Researcher: The target is ATG12, a ubiquitin-like autophagy protein from bilaterian animals. Its sequence, possibly a single domain, is: MSDCLTHSYIYIDVLLKAVGDTPIMKTKKWSVEKGRTVQSLSQFISRFLKMEANEQLFIYVNQSFSPSPDQEVGVLFECFGSDGKLVLHYCKSQAWG

The starting design is a 72-residue minibinder: PSPESKARLLDLIDELLTEAEGLRPEDARILRAMFRTAKEATRRARSEDEIARSMSMTMNGFDRLERAKAQQ

Backbone model:
Amino acid sequence: MSDCLTHSYIYIDVLLKAVGDTPIMKTKKWSVEKGRTVQSLSQFISRFLKMEANEQLFIYVNQSFSPSPDQEVGVLFECFGSDGKLVLHYCKSQAWG
Amino acid sequence: PSPESKARLLDLIDELLTEAEGLRPEDARILRAMFRTAKEATRRARSEDEIARSMSMTMNGFDRLERAKAQQ
């Protein structure tokens, strides 16, 4: 069986949106393994954006809440996904009060 | 695919390859193969779906790299 069909069962589509003055990574669709944690994804995005070691990246589901770092993106997709994708926002500063 | 996204991913893969060479030989060998495969897939990508797949390959290698670093 081709890896394309297996890919669909293992991965979800994540739509990443920057908030505020966060460095530009335009609205982008990423293919992310269901088992990947928020912490792991945040670490990778930080490296992709070339963030400094003393900078912190915050991840939010939509514009509403920050999930637990050990939360799997597949579970977030199941709970909060829409139209076949999970919308996550990211920024360098906390976006909630 | 966006030329900017492709270039940034290729740059990141090169950084990760450099980091992998600092590990024990057995870990470096595996990671080198993983990142070289991701790099070639990125170079050949002609669509956003293909970039997304090569990004996934890179993320898998990154996970393995970070685990190997923590074990040293």

What site does it occupy?

Modeller: A patch of strand and helix where the target's aromatic W30, F44 and F48 are bordered by its positively charged R36, R47 and K50. The binder covers it with helices 1 and 3. All structures and binding effects here are computed, not measured. Each variant is compared with the baseline, the best design so far.

Researcher: Is L12Y/E15Q expected to enhance or reduce affinity?

Modeller: It is expected to reduce it. Binder L12 rests against target F44, R47 and F48, while binder E15 forms salt bridges with target R47 and K50. The variant cannot be placed reliably, so crowding by tyrosine and loss of charge are only possible causes. The starting design remains the baseline.

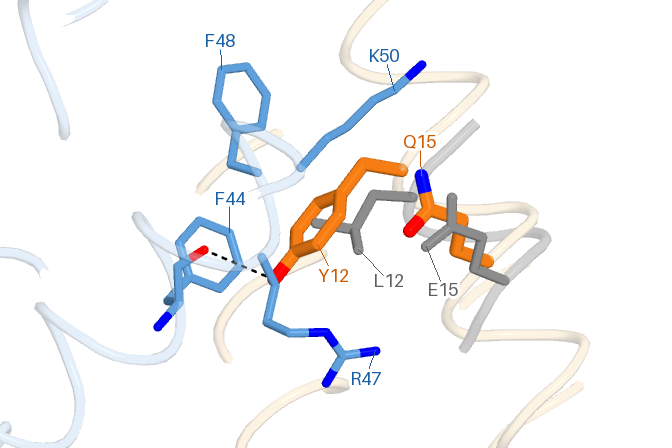
L12Y/E15Q with target F44, R47, F48 and K50, showing old side chains in gray, new ones in orange and target residues in blue. Dashes in these pictures mark polar contacts in a single prediction; the text goes by what most predictions agree on, which may be fewer bonds.

Researcher: Comment on whether E19L favours or disfavours binding.

Modeller: It disfavours predicted binding and is dropped. Binder E19, on helix 1, pairs with target R47. No dependable arrangement emerges for the variant, but leucine cannot form that salt bridge, which plausibly accounts for the loss.

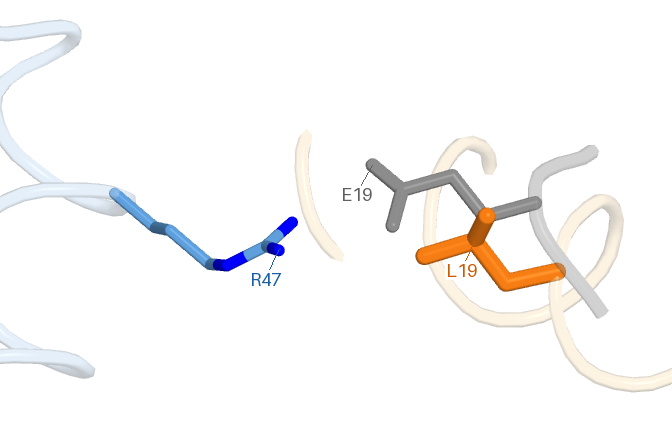
E19L with target R47.

Researcher: What is your best estimate: does L16F/I51L strengthen, weaken or preserve binding?

Modeller: Strengthens, by this estimate. On helix 1, L16 only grazes target R47, whereas phenylalanine lies against both target F44 and R47. An aromatic ring suits such neighbours, another ring and a flat, charged group. Binder position 51 has no consistent contact before or after. Binder D49 also gains a salt bridge to target K29, and binder S56 settles against target S31. Neither replacement can be credited alone, and both enter the baseline.

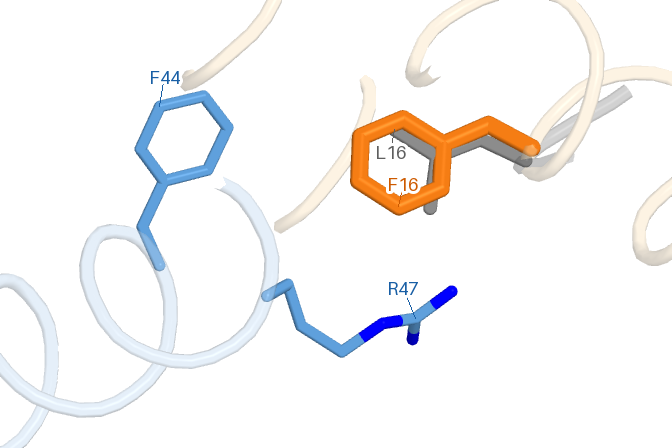
L16F with target F44 and R47.

Researcher: Say we engineer A52H into the binder. Gain, loss, or no real change?

Modeller: No real change is predicted. A52, on helix 3, just brushes target K29 and S31. Histidine leans on that lysine and hydrogen-bonds to its backbone, but binder D11 and D49 lose their salt bridges to target K50 and K29, respectively. These effects may cancel, and alanine stays.

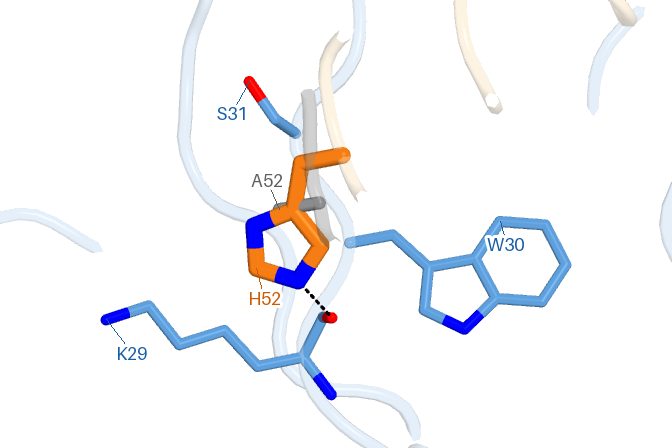
A52H with target K29, W30 and S31.

Researcher: Is E15V/E19R likely to make the binder stickier?

Modeller: No, it is predicted to be far less sticky. Both baseline glutamates pair with target R47. Valine removes one negative charge and arginine reverses the other, which could repel that residue, although there is no trustworthy structure to confirm it. The glutamates stay.

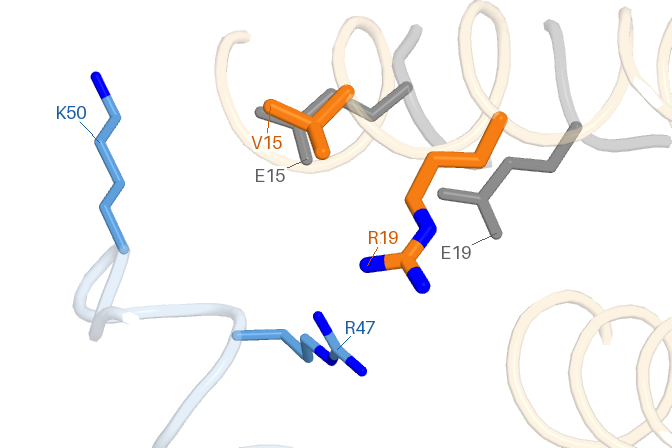
E15V/E19R with target R47 and K50.

Researcher: Is M55L expected to be affinity-enhancing or affinity-reducing?

Modeller: Expected to be neither. M55, on helix 3, nestles among target W30, F44 and F48, and leucine reaches the same rings. A hydrophobic side chain of similar size appears sufficient. The baseline keeps methionine.

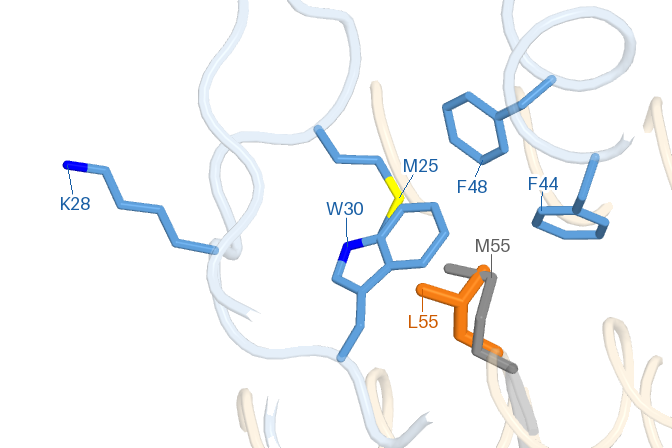
M55L with target M25, K28, W30, F44 and F48.

Researcher: Does L12P favour or disfavour binding?

Modeller: It disfavours binding in the model. Proline keeps leucine's contact with target F48 but loses target F44 and R47. Binder R8 also comes off target F48, though binder A52 now meets target K29. Proline's short reach and tendency to disrupt helices could both contribute. Leucine stays.

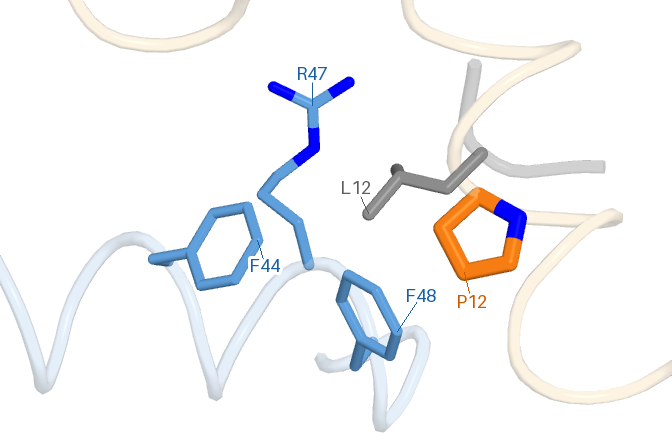
L12P with target F44, R47 and F48.

Researcher: Would you estimate that M59E/D63E strengthens, weakens or preserves binding?

Modeller: Strengthens, by this prediction. On helix 3, E59 retains methionine's packing against target W30, R36 and F44 and adds a salt bridge to that arginine. Baseline D63 hardly reaches target R36 and S40, while the longer E63 forms a salt bridge with the first and a hydrogen bond with the second. Binder S5 also gains a hydrogen bond to target K28. Glutamate seems to supply both reach and complementary charge, and the pair is carried forward.

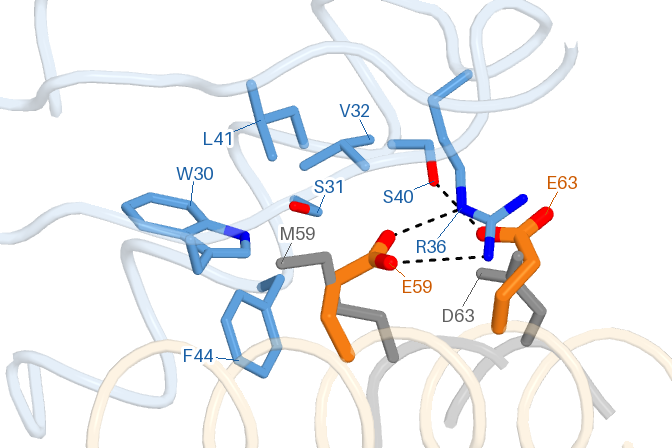
M59E/D63E with target residues including W30, R36, S40 and F44.

Researcher: Say we introduce F16G/E19D. Gain, loss, or no real change?

Modeller: A large predicted loss. Glycine removes the ring lying against target F44 and R47 and may loosen helix 1. Aspartate keeps the charge of binder E19 but may be too short to pair with target R47. These are inferences, since the variant's placement is uncertain. The baseline holds.

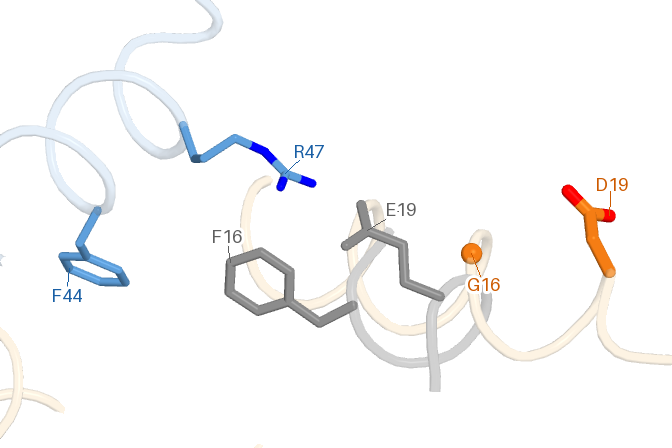
F16G/E19D laid onto the earlier design's pose, with target F44 and R47.

Researcher: Is E19Q/N60V likely to make the binder stickier?

Modeller: No, far less sticky, as modelled. Glutamine reduces the salt bridge with target R47 to a glancing contact. Valine gives up the hydrogen bond from binder N60 to target R36, only skimming that residue and target Y11. Binder D11 and E15 also lose their bridges to target K50. Polar contacts suffer on both helices, so either replacement could be responsible, and neither is kept.

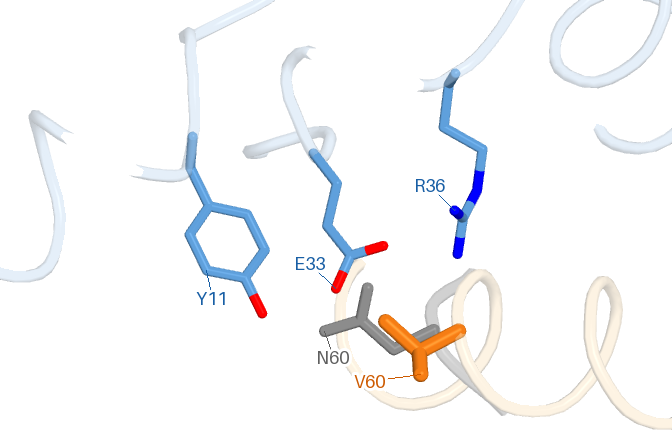
N60V with target Y11, E33 and R36.

Researcher: Is T37R expected to enhance or reduce affinity?

Modeller: Expected to enhance it. Position 37 is on binder helix 2, where neither threonine nor arginine makes lasting contact with the target. Elsewhere, binder R8 gains a hydrogen bond to the backbone of target R47, while binder D11 and E15 lose their bridges to target K50. The contacts do not explain the improvement. T37R joins the baseline.

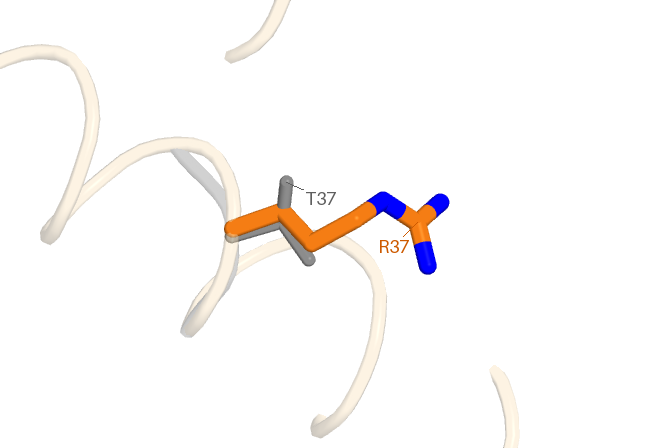
T37R, with no target residue close enough to be drawn.

Researcher: Comment on whether A52F favours or disfavours binding.

Modeller: It disfavours computed binding. Alanine scarcely meets target K29 and W30, whereas phenylalanine spreads over target D13, K29, W30 and S31. The bridges to target K50 return, but binder R8, D49 and M55 lose their respective contacts with target R47, K29 and F44. The bulky ring may make room for itself at the expense of the surrounding fit, and it is dropped.

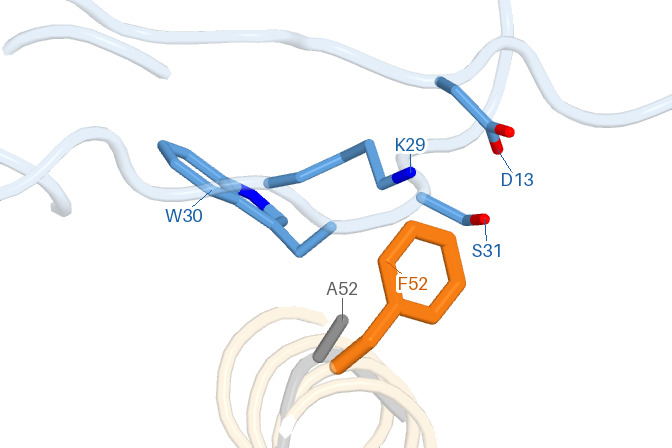
A52F with target D13, K29, W30 and S31.

Researcher: Your best estimate for S5Q: does it strengthen, weaken or preserve binding?

Modeller: Preserves it, by this estimate. Early in helix 1, glutamine keeps serine's hydrogen bond to target K28, adds one to the backbone of target I24, and touches target I24 and F48. Binder E48 and M55 pick up contacts with target K28, while binder D49 loses its bridge to target K29. The extra reach brings no clear benefit, so serine stays.

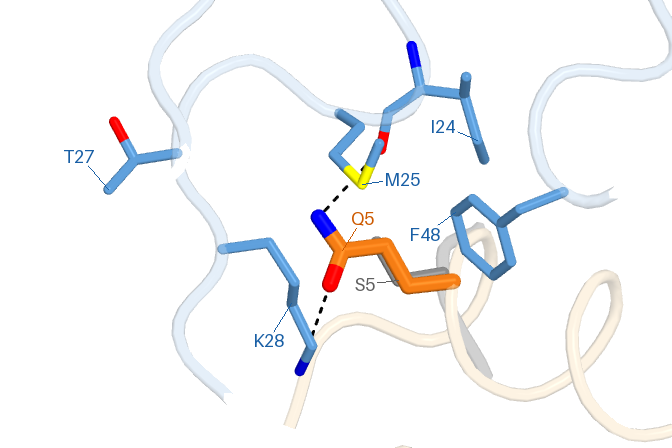
S5Q with target I24, M25, T27, K28 and F48.

Researcher: Suppose the binder carries F16L/E63D. Gain, loss, or no real change?

Modeller: No real change is predicted. Leucine gives up the ring's packing and only grazes target R47. Aspartate loses the hydrogen bond to target S40 but keeps the bridge to target R36. Binder E15 regains target K50, and binder R8 moves a backbone hydrogen bond from target R47 to L49. These adjustments may compensate. The baseline is unchanged.

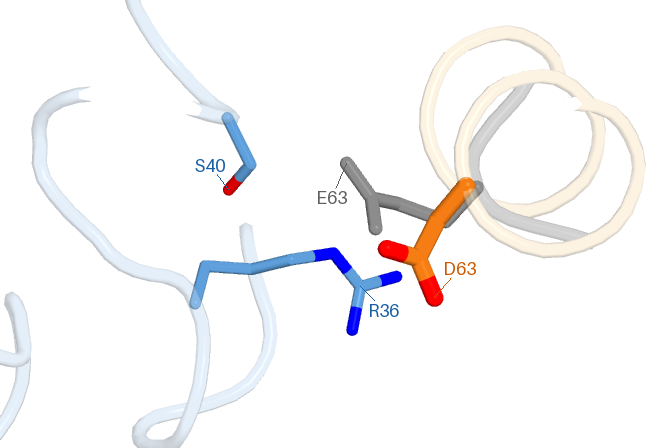
E63D with target R36 and S40.

Researcher: Is E59M/E63D likely to make the binder stickier?

Modeller: No, it is expected to be much less sticky. Methionine still packs against target R36 and F44 but cannot form a salt bridge, and aspartate now hardly reaches target R36 or S40. Binder N60 gains a hydrogen bond to target E33, while binder S5 loses its bond to target K28. Since E63D is tolerated alongside F16L, with binder E59 present, the likely problem is leaving target R36 without a charged partner. Both glutamates stay.

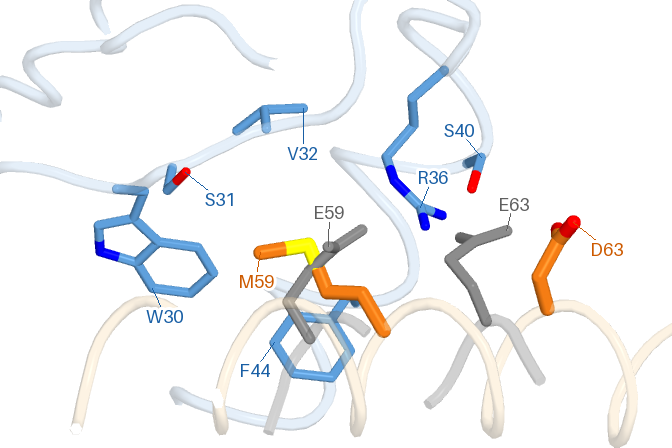
E59M/E63D with target residues including V32, R36, S40 and F44.

Researcher: Is D49E expected to be affinity-enhancing or affinity-reducing?

Modeller: Expected to be neither. Aspartate, early in helix 3, pairs with target K29, while glutamate finds no stable partner. The binder gains contacts with target K26 and T27 but loses others, including the bridge from its E63 to target R36. The bridge to target K29 seems dispensable here, though the baseline keeps aspartate.

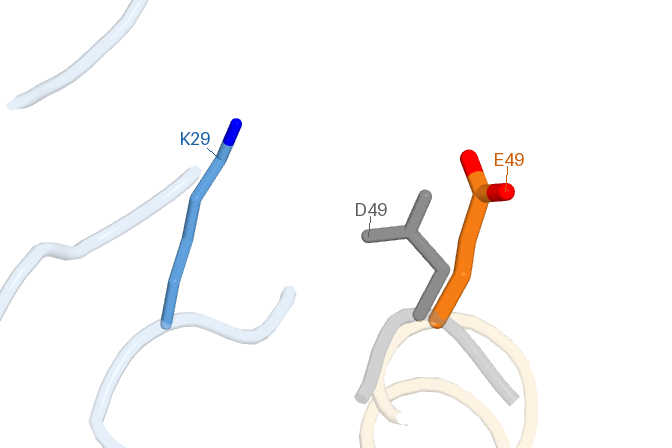
D49E with target K29.

Researcher: Does L12Y/M55I favour or disfavour binding?

Modeller: It strongly disfavours predicted binding. Tyrosine hydrogen-bonds to the backbone of target F48 but loses leucine's contact with target F44. Isoleucine keeps target W30 and F44 but misses F48. Binder F16 also leaves target F44, and binder R8 loses its hydrogen bonds to the target backbone, although binder E15 regains target K50. The pair appears to fit the aromatic patch poorly and is dropped.

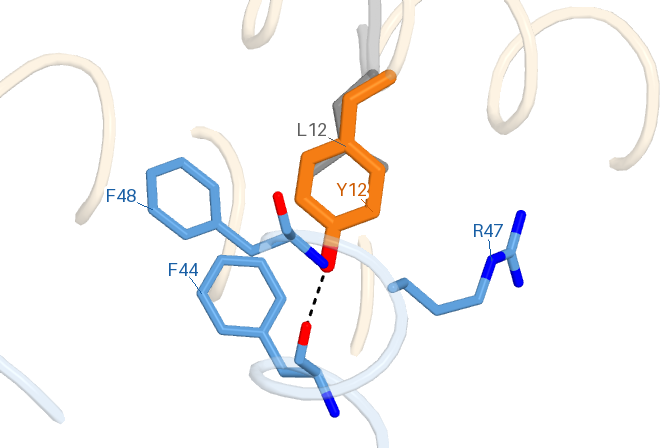
L12Y with target F44, R47 and F48.

Researcher: By your estimate, does M55T/E63S strengthen, weaken or preserve binding?

Modeller: Weakens it greatly, by this estimate. Binder M55 covers target W30, F44 and F48, and binder E63 engages target R36 and S40. Short, uncharged polar side chains would probably sacrifice both packing and charge pairing, but no reliable complex is available to show it. The baseline stands.

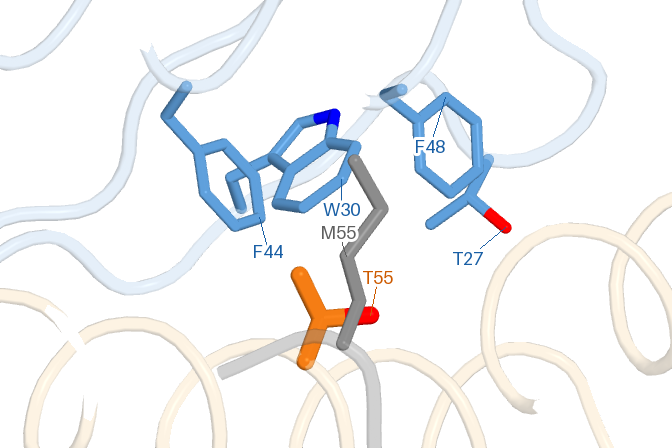
M55T with target T27, W30, F44 and F48.

Researcher: Say we engineer in F16L/D49V. Gain, loss, or no real change?

Modeller: A large computed loss. The replacements remove the ring against target F44 and R47 and the charge facing target K29, and the variant has no convincing placement. Each of those contacts is lost harmlessly in another variant, so they do not readily explain this result. The combination, or valine's poor fit to helices, may matter. Neither replacement is kept.

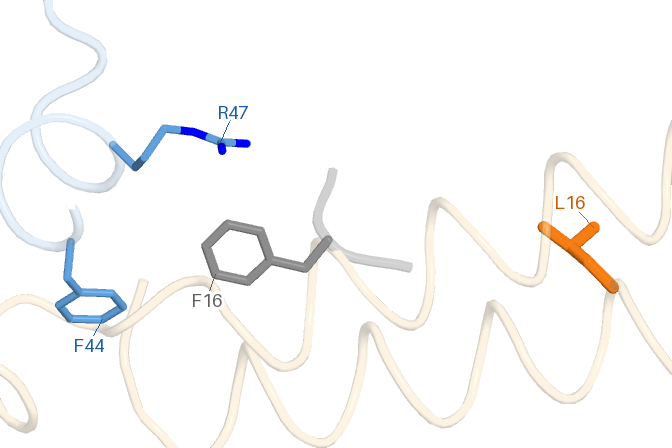
F16L laid onto the earlier design's pose, with target F44 and R47.

Researcher: Which design ranks best overall?

Modeller: The one carrying L16F/T37R/I51L/M59E/D63E. It ranks far above the start in predicted binding, and its interface is modelled with confidence. Its sequence is: PSPESKARLLDLIDEFLTEAEGLRPEDARILRAMFRRAKEATRRARSEDELARSMSMTENGFERLERAKAQQ

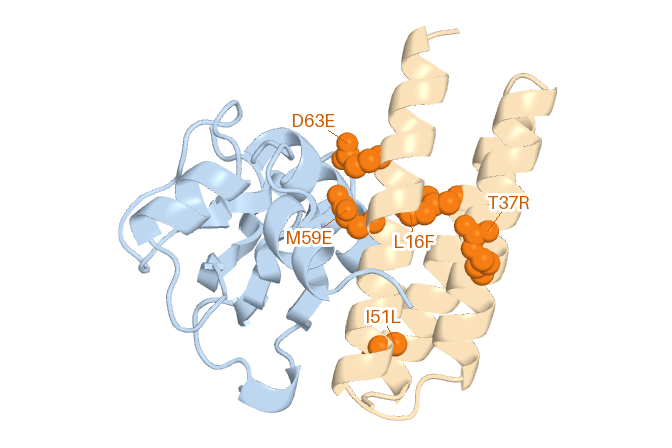
The whole final complex, with the target in pale blue, the binder in pale orange and side chains that differ from the start as orange spheres.

Researcher: What does this target want from a binder?

Modeller: The predictions favour a well-fitted hydrophobic centre flanked by acidic side chains. Binder L9, L12, F16, M55, T58 and F62 cover the patch formed by target W30, F44 and F48. In the binder, position 12 does best with leucine, 55 accepts methionine or leucine, and 16 suits phenylalanine, with leucine tolerated in only some combinations.

Around that centre, they favour glutamates at binder positions 15 and 19 for target R47, and at 59 and 63 for target R36, although aspartate can serve at 63 with binder E59 present. Arginine at binder position 37 helps for reasons the contacts leave open.

They disfavour stripping acidic partners from either target arginine, proline at binder position 12, and phenylalanine at 52. Tyrosine at 12, glycine at 16, valine at 49, and isoleucine or threonine at 55 are also suspect, though each appears only in paired replacements. Added contacts at the rim promise little, especially if they disturb the central packing.